Client: How does a binder hold a surface crowded with positively charged arginines, with only a little valine and leucine among them? My target is the ribonuclease P protein component: MLSRGFRLTGGDEIREVVKLGLRTSNQHLTLHYMISEQPKFAIVVSRAVGGAVQRNLLKRRARSAIFEIMSVQPVGLNAVLRLRPGSAKASYAEFLTSISALIKKATQ

My starting design is a 77-residue minibinder: MSLYLRTFKKLFEKEVYPKMPEEAKKIYDGLMKKAENSSDKSNEYINQIFANANIPNEEFDKFIEKLEEEIEKEEAQ

Consultant: Every structure and binding effect discussed here is computed, not measured. The binder's helix 3 lies along target residues K19 to L22, while helix 4 sets nonpolar side chains against the target's V18 and acidic ones against its R15, R23, R82 and R84.

Client: I'll name binder positions and the target residues they touch. The first trial changes N to W at position 47 and F to W at position 50. N47 hydrogen-bonds to the L20 backbone, and F50 rests on K19. What does this do to the strength of the complex?

Consultant: It is predicted to weaken it greatly. The tryptophans still touch L20 and K19, but the hydrogen bond goes and the binder shifts, perhaps to accommodate the bulk.

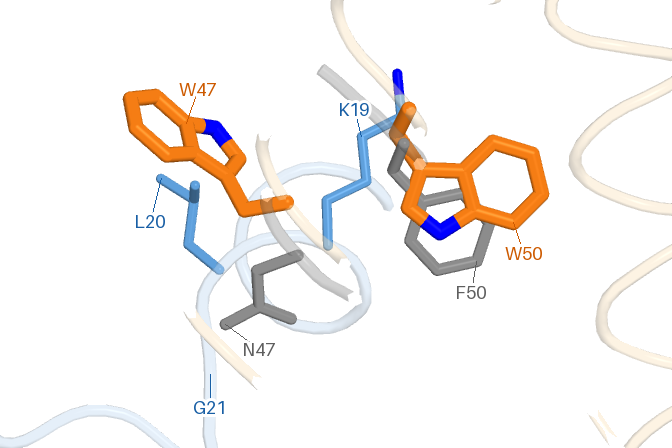
N to W at position 47 and F to W at position 50, with old side chains gray, new ones orange, and target K19, L20 and G21 blue. The close-ups each come from a single predicted structure, whose polar contacts are dashed; the discussion ignores those that don't recur across predictions.

Client: I71 only grazes the target's R23 and R84. What does I to V at position 71 do to binding?

Consultant: It strengthens predicted binding. Valine grazes the same arginines, so the contacts don't explain the gain. This variant becomes the parent, the design that further changes build on.

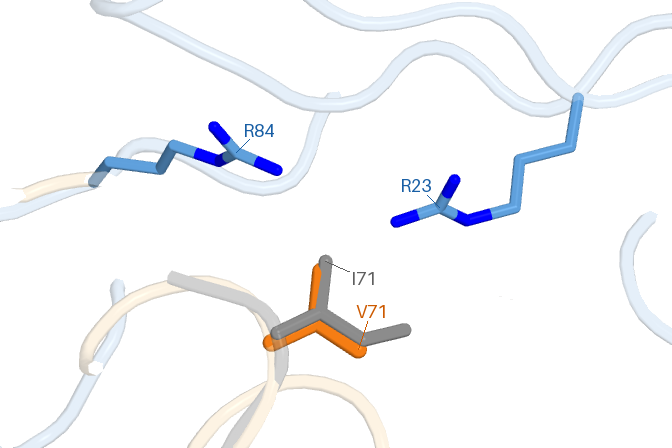
I to V at position 71, beside target R23 and R84.

Client: In this parent, N47 bonds to the target backbone at L20 and G21, and N57 leans on R15. Should N to G at position 47 with N to D at position 57 go into affinity maturation?

Consultant: No; the pair seems to undermine modelled binding severely. G47 loses those bonds. D57 forms a salt bridge with R15 but sits near the target's negative D12, and binder E65 loses its bridge to R82. Lost bonds and repulsion could both contribute.

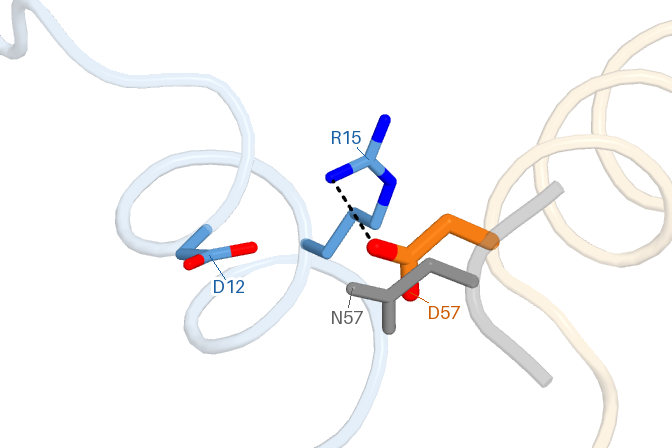
N to D at position 57, with target D12 and R15.

Client: Now N to D at position 57 comes with E to K at position 69. N57 contacts the target's R15, and E69 just brushes its R82. True or false: this strengthens binding.

Consultant: False; predicted binding gets much weaker, with no reliable placement of the binder. A lysine near R82 may be repelled, but neither change is isolated.

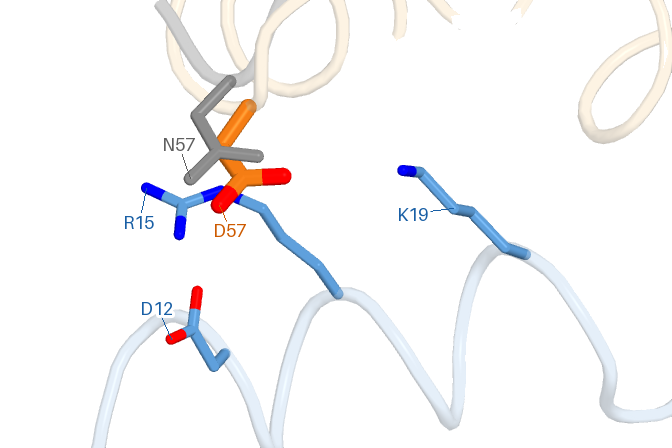
N to D at position 57, overlaid on the parent's pose, with target D12, R15 and K19.

Client: What's the binding outcome of F to A at position 50, where the ring lies against the target's K19?

Consultant: A large predicted reduction, leaving no dependable complex. The ring probably supplies needed cover for the lysine's hydrocarbon stem, which a methyl group cannot.

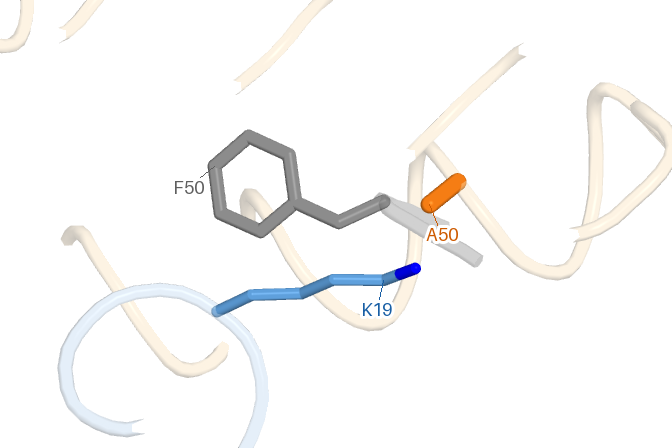
F to A at position 50, beside target K19.

Client: E75 forms a salt bridge with the target's R84. Rank E to Y at position 75 against the parent: which binds more strongly?

Consultant: The parent, by a wide predicted margin. Tyrosine hydrogen-bonds to the target's S25 and touches N26, Q27 and R84, but the charge pair is gone. Helix 3 gains contact with R23 while losing some with K19, L20 and G21, apparently a poor trade.

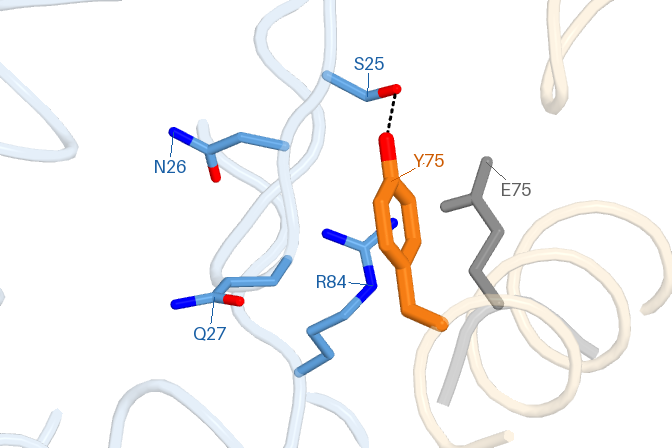
E to Y at position 75, with target S25, N26, Q27 and R84.

Client: E72 hydrogen-bonds to the target's S46 and lies against its R84. What does E to R at position 72 do to the strength of the complex?

Consultant: It weakens the computed complex sharply, leaving its geometry uncertain. The likely trouble is positive charge placed beside the target's R82 and R84.

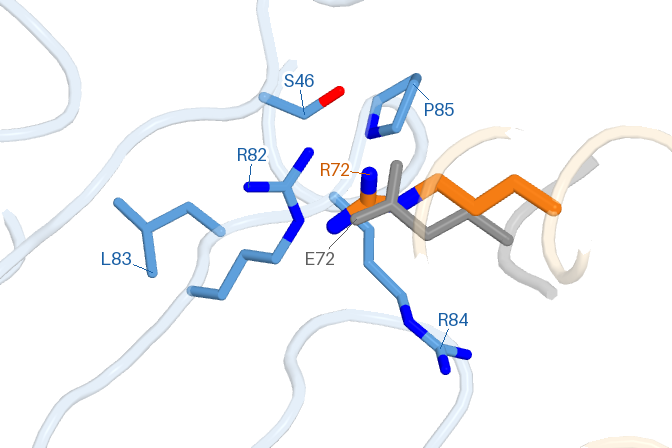
E to R at position 72, overlaid on the parent's pose, near target S46, R82 and R84.

Client: E68 pairs with the target's R23, hydrogen-bonds to T30 and touches R82. What does E to D at position 68 do to binding?

Consultant: It weakens predicted binding greatly, and no trustworthy pose emerges. Aspartate keeps the charge but is one carbon shorter, which suggests that reach matters here.

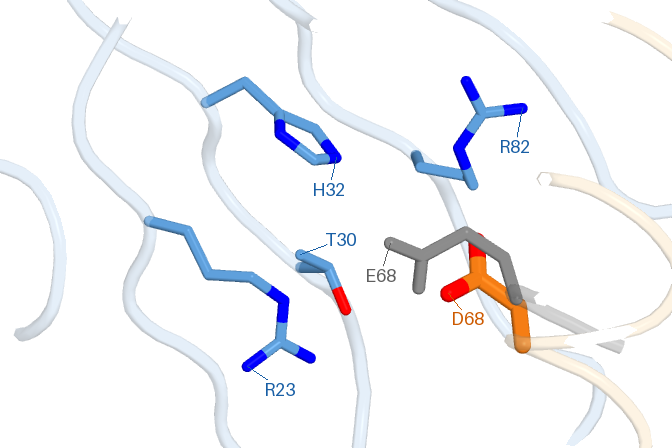
E to D at position 68, with target R23, T30, H32 and R82.

Client: Should N to H at position 47 go into affinity maturation? The asparagine touches the target's L20 and bonds to the L20 and G21 backbone.

Consultant: No; it is expected to undermine binding. Histidine keeps those contacts, but binder N43 loses its bond to the R23 backbone. Perhaps the larger ring disturbs the neighbouring fit.

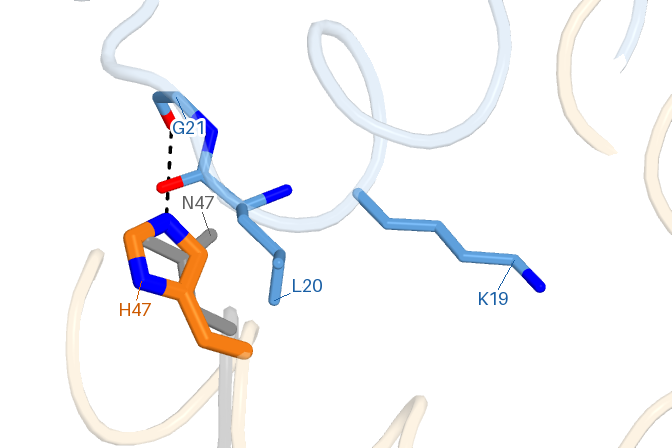
N to H at position 47, with target K19, L20 and G21.

Client: What's the binding outcome of E to A at position 75, the salt-bridge partner of the target's R84?

Consultant: A steep computed reduction, with no settled pose. Since alanine and tyrosine both fare badly, the missing carboxylate is the likeliest cause.

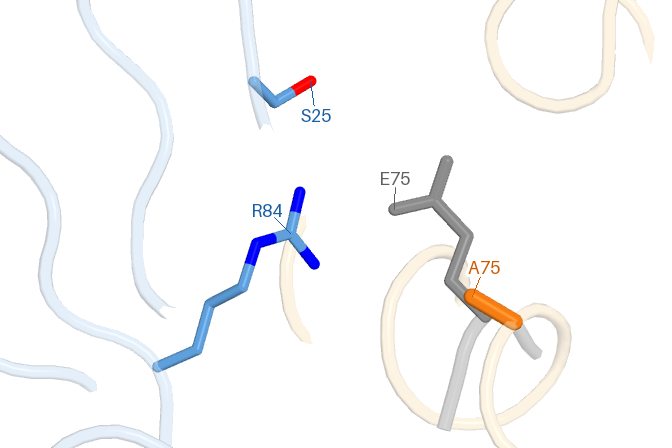
E to A at position 75, with target S25 and R84.

Client: I64 rests on the target's V18, and E68 engages its R23, T30 and R82. How does I to N at position 64 with E to L at position 68 rank against the parent?

Consultant: The parent is predicted to bind far more strongly, and the variant cannot be placed reliably. A polar group replaces a nonpolar contact and a hydrocarbon replaces a charge partner; either could hurt.

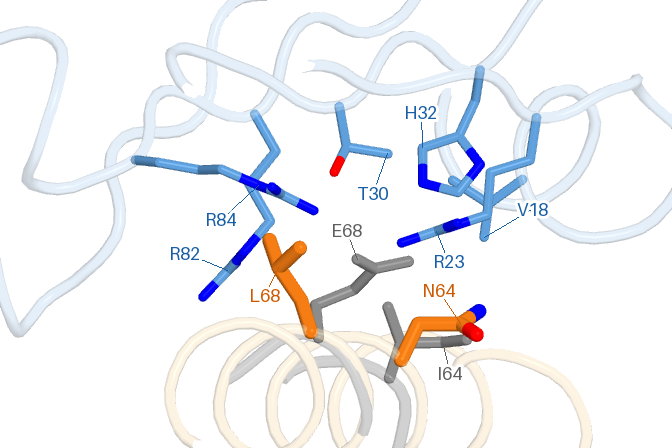
I to N at position 64 and E to L at position 68, overlaid on the parent's pose, near target V18, R23, T30 and R82.

Client: Starting from those same contacts, true or false: I to V at position 64 with E to S at position 68 strengthens binding.

Consultant: False; modelled binding gets far weaker, and the arrangement is unresolved. Serine lacks glutamate's reach and charge, which fits the aspartate result, though valine may contribute.

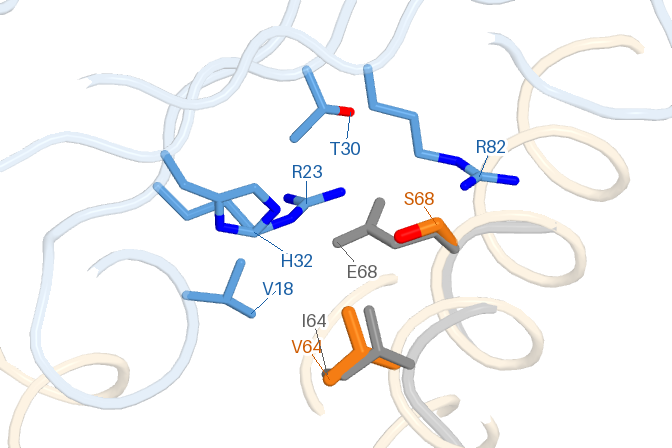
I to V at position 64 and E to S at position 68, overlaid on the parent's pose, near target V18, R23, T30 and R82.

Client: N43 bonds to the target backbone at G21 and R23 and touches L22; V71 skims R23 and R84. What do N to E at position 43 and V to A at position 71 do to the complex?

Consultant: They weaken it markedly in the prediction. E43 keeps only the R23 backbone bond, and A71 scarcely reaches R23. Binder E75 gains a bridge to R23, while E65 loses its bridge to R82. Glutamate's inability to donate a side-chain hydrogen bond may matter, but alanine could share the blame.

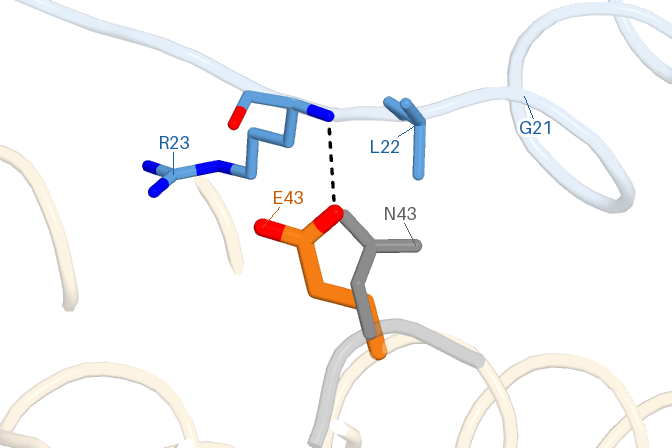
N to E at position 43, with target G21, L22 and R23.

Client: What does E to D at position 69 do to binding? The glutamate lightly touches the target's R82.

Consultant: Nothing notable; predicted binding holds steady, and the parent stays. D69 brushes the target's S46, while binder E68 gains a bond to H32 and E65 loses its R82 bridge. Length seems less important here than at position 68.

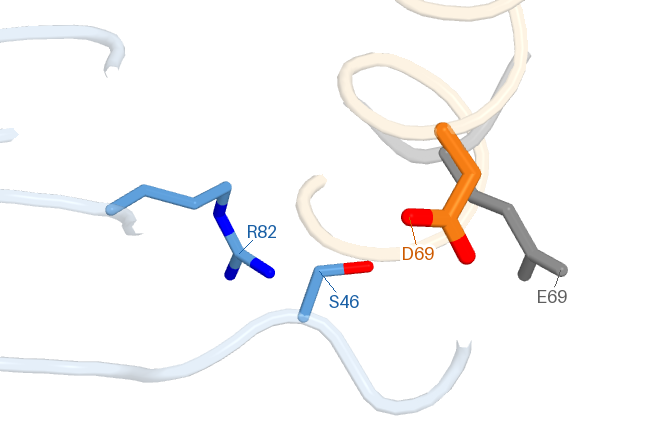
E to D at position 69, with target S46 and R82.

Client: F60 nestles against the target's R15, V18 and K19, and E65 pairs with its R82. Should F to Y at position 60 with E to P at position 65 go into affinity maturation?

Consultant: No; they seem to damage computed binding badly, with no credible pose. Proline removes a charge and may distort helix 4, so tyrosine's own effect is unknown.

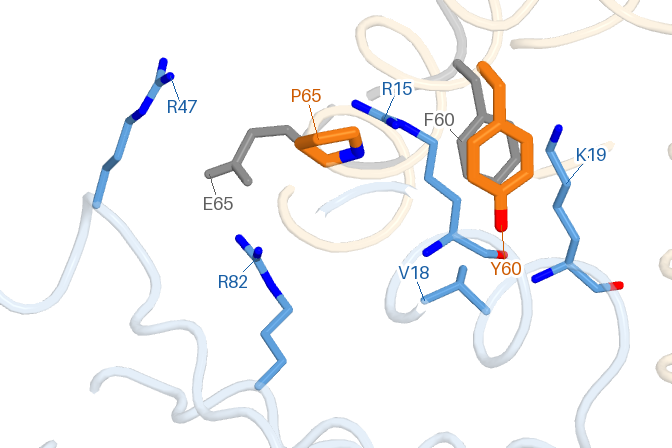
F to Y at position 60 and E to P at position 65, overlaid on the parent's pose, near target R15, V18, K19 and R82.

Client: I64 contacts the target's V18, and E65 bridges to its R82. True or false: I to Y at position 64 with E to D at position 65 strengthens binding.

Consultant: True, predicted binding improves, and this becomes the parent. Y64 keeps V18, extends to the target's H32 and R82, and hydrogen-bonds to H32. D65 retains the salt bridge, and binder N57 gains a bond to D12. A ring bearing a hydroxyl plausibly suits this partly nonpolar, partly polar patch, but the gain belongs to the pair.

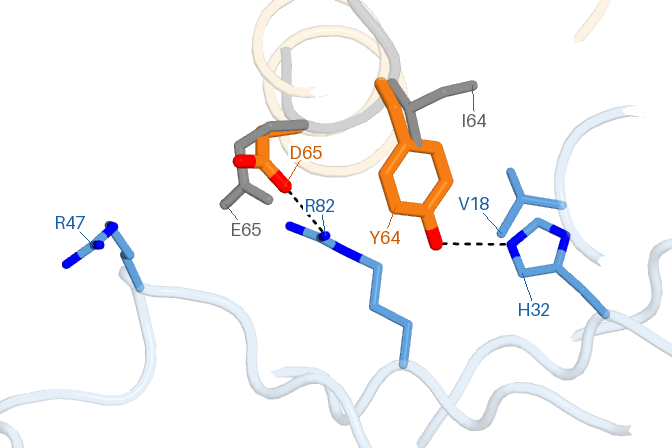
I to Y at position 64 and E to D at position 65, with target V18, H32, R47 and R82.

Client: What's the binding outcome of V to E at position 71, where valine makes glancing contact with the target's R23 and R84?

Consultant: A predicted reduction, although E71 forms salt bridges with those arginines. Binder Y64 loses its R82 contact. Perhaps the added acid competes with E68 and E75, which already serve R23 and R84.

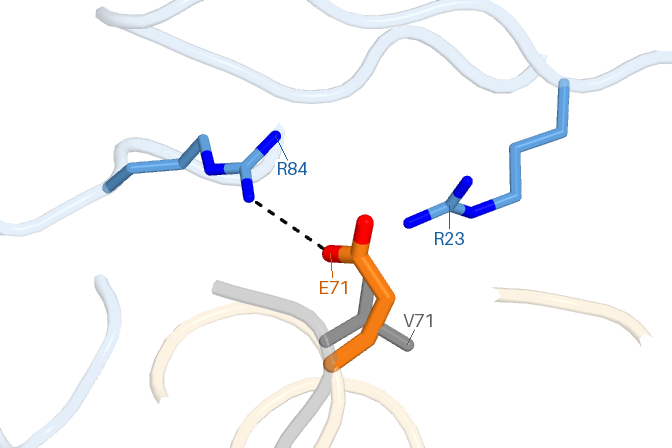
V to E at position 71, with target R23 and R84.

Client: Y4, on helix 1, lies against the target's R23. Which binds more strongly, the parent or Y to D at position 4?

Consultant: The parent, by far, in the prediction. The variant docks differently, with D4 against the target's G51, V53 and Q54 and bonded to the backbone from A52 to Q54. The ring on R23 may help maintain the original orientation.

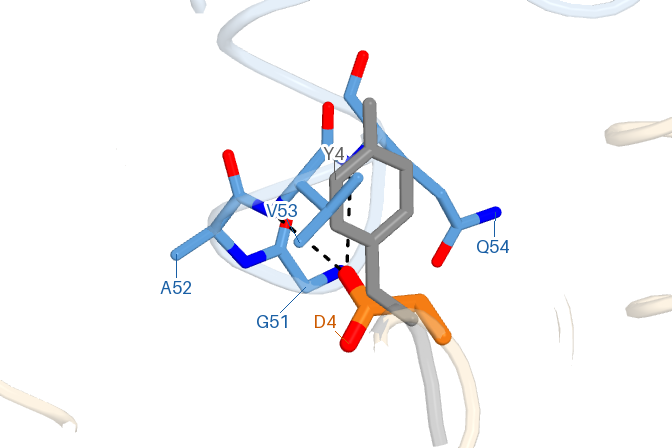
Y to D at position 4, with the parent overlaid on the new pose, near target G51, A52, V53 and Q54.

Client: Which design is best overall?

Consultant: The one carrying I to V at position 71, I to Y at position 64 and E to D at position 65. It has a confidently modelled interface and is predicted to bind better than the start: MSLYLRTFKKLFEKEVYPKMPEEAKKIYDGLMKKAENSSDKSNEYINQIFANANIPNEEFDKFYDKLEEEVEKEEAQ

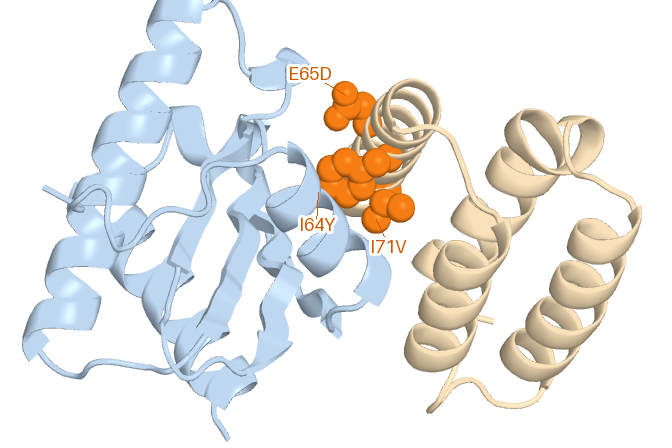
The final complex, with the target pale blue, the binder pale orange, and side chains differing from the start as orange spheres.

Client: So what does this target want from a binder?

Consultant: The predictions favor well-placed acids on helix 4: glutamate at 68 for the target's R23 and T30, at 72 for S46 and R82, and at 75 for R84. They favor aromatic rings at binder positions 4 and 50, against R23 and K19, valine at 71, and Y64 together with D65. The best design also keeps F60 against V18, and asparagines at 43 and 47 for the target's exposed backbone.

They argue against shortening E68, reversing the charge at 72, neutralizing 75, removing the rings at 4 or 50, or enlarging 47. Even on this positive surface, an extra salt bridge does not guarantee stronger predicted binding.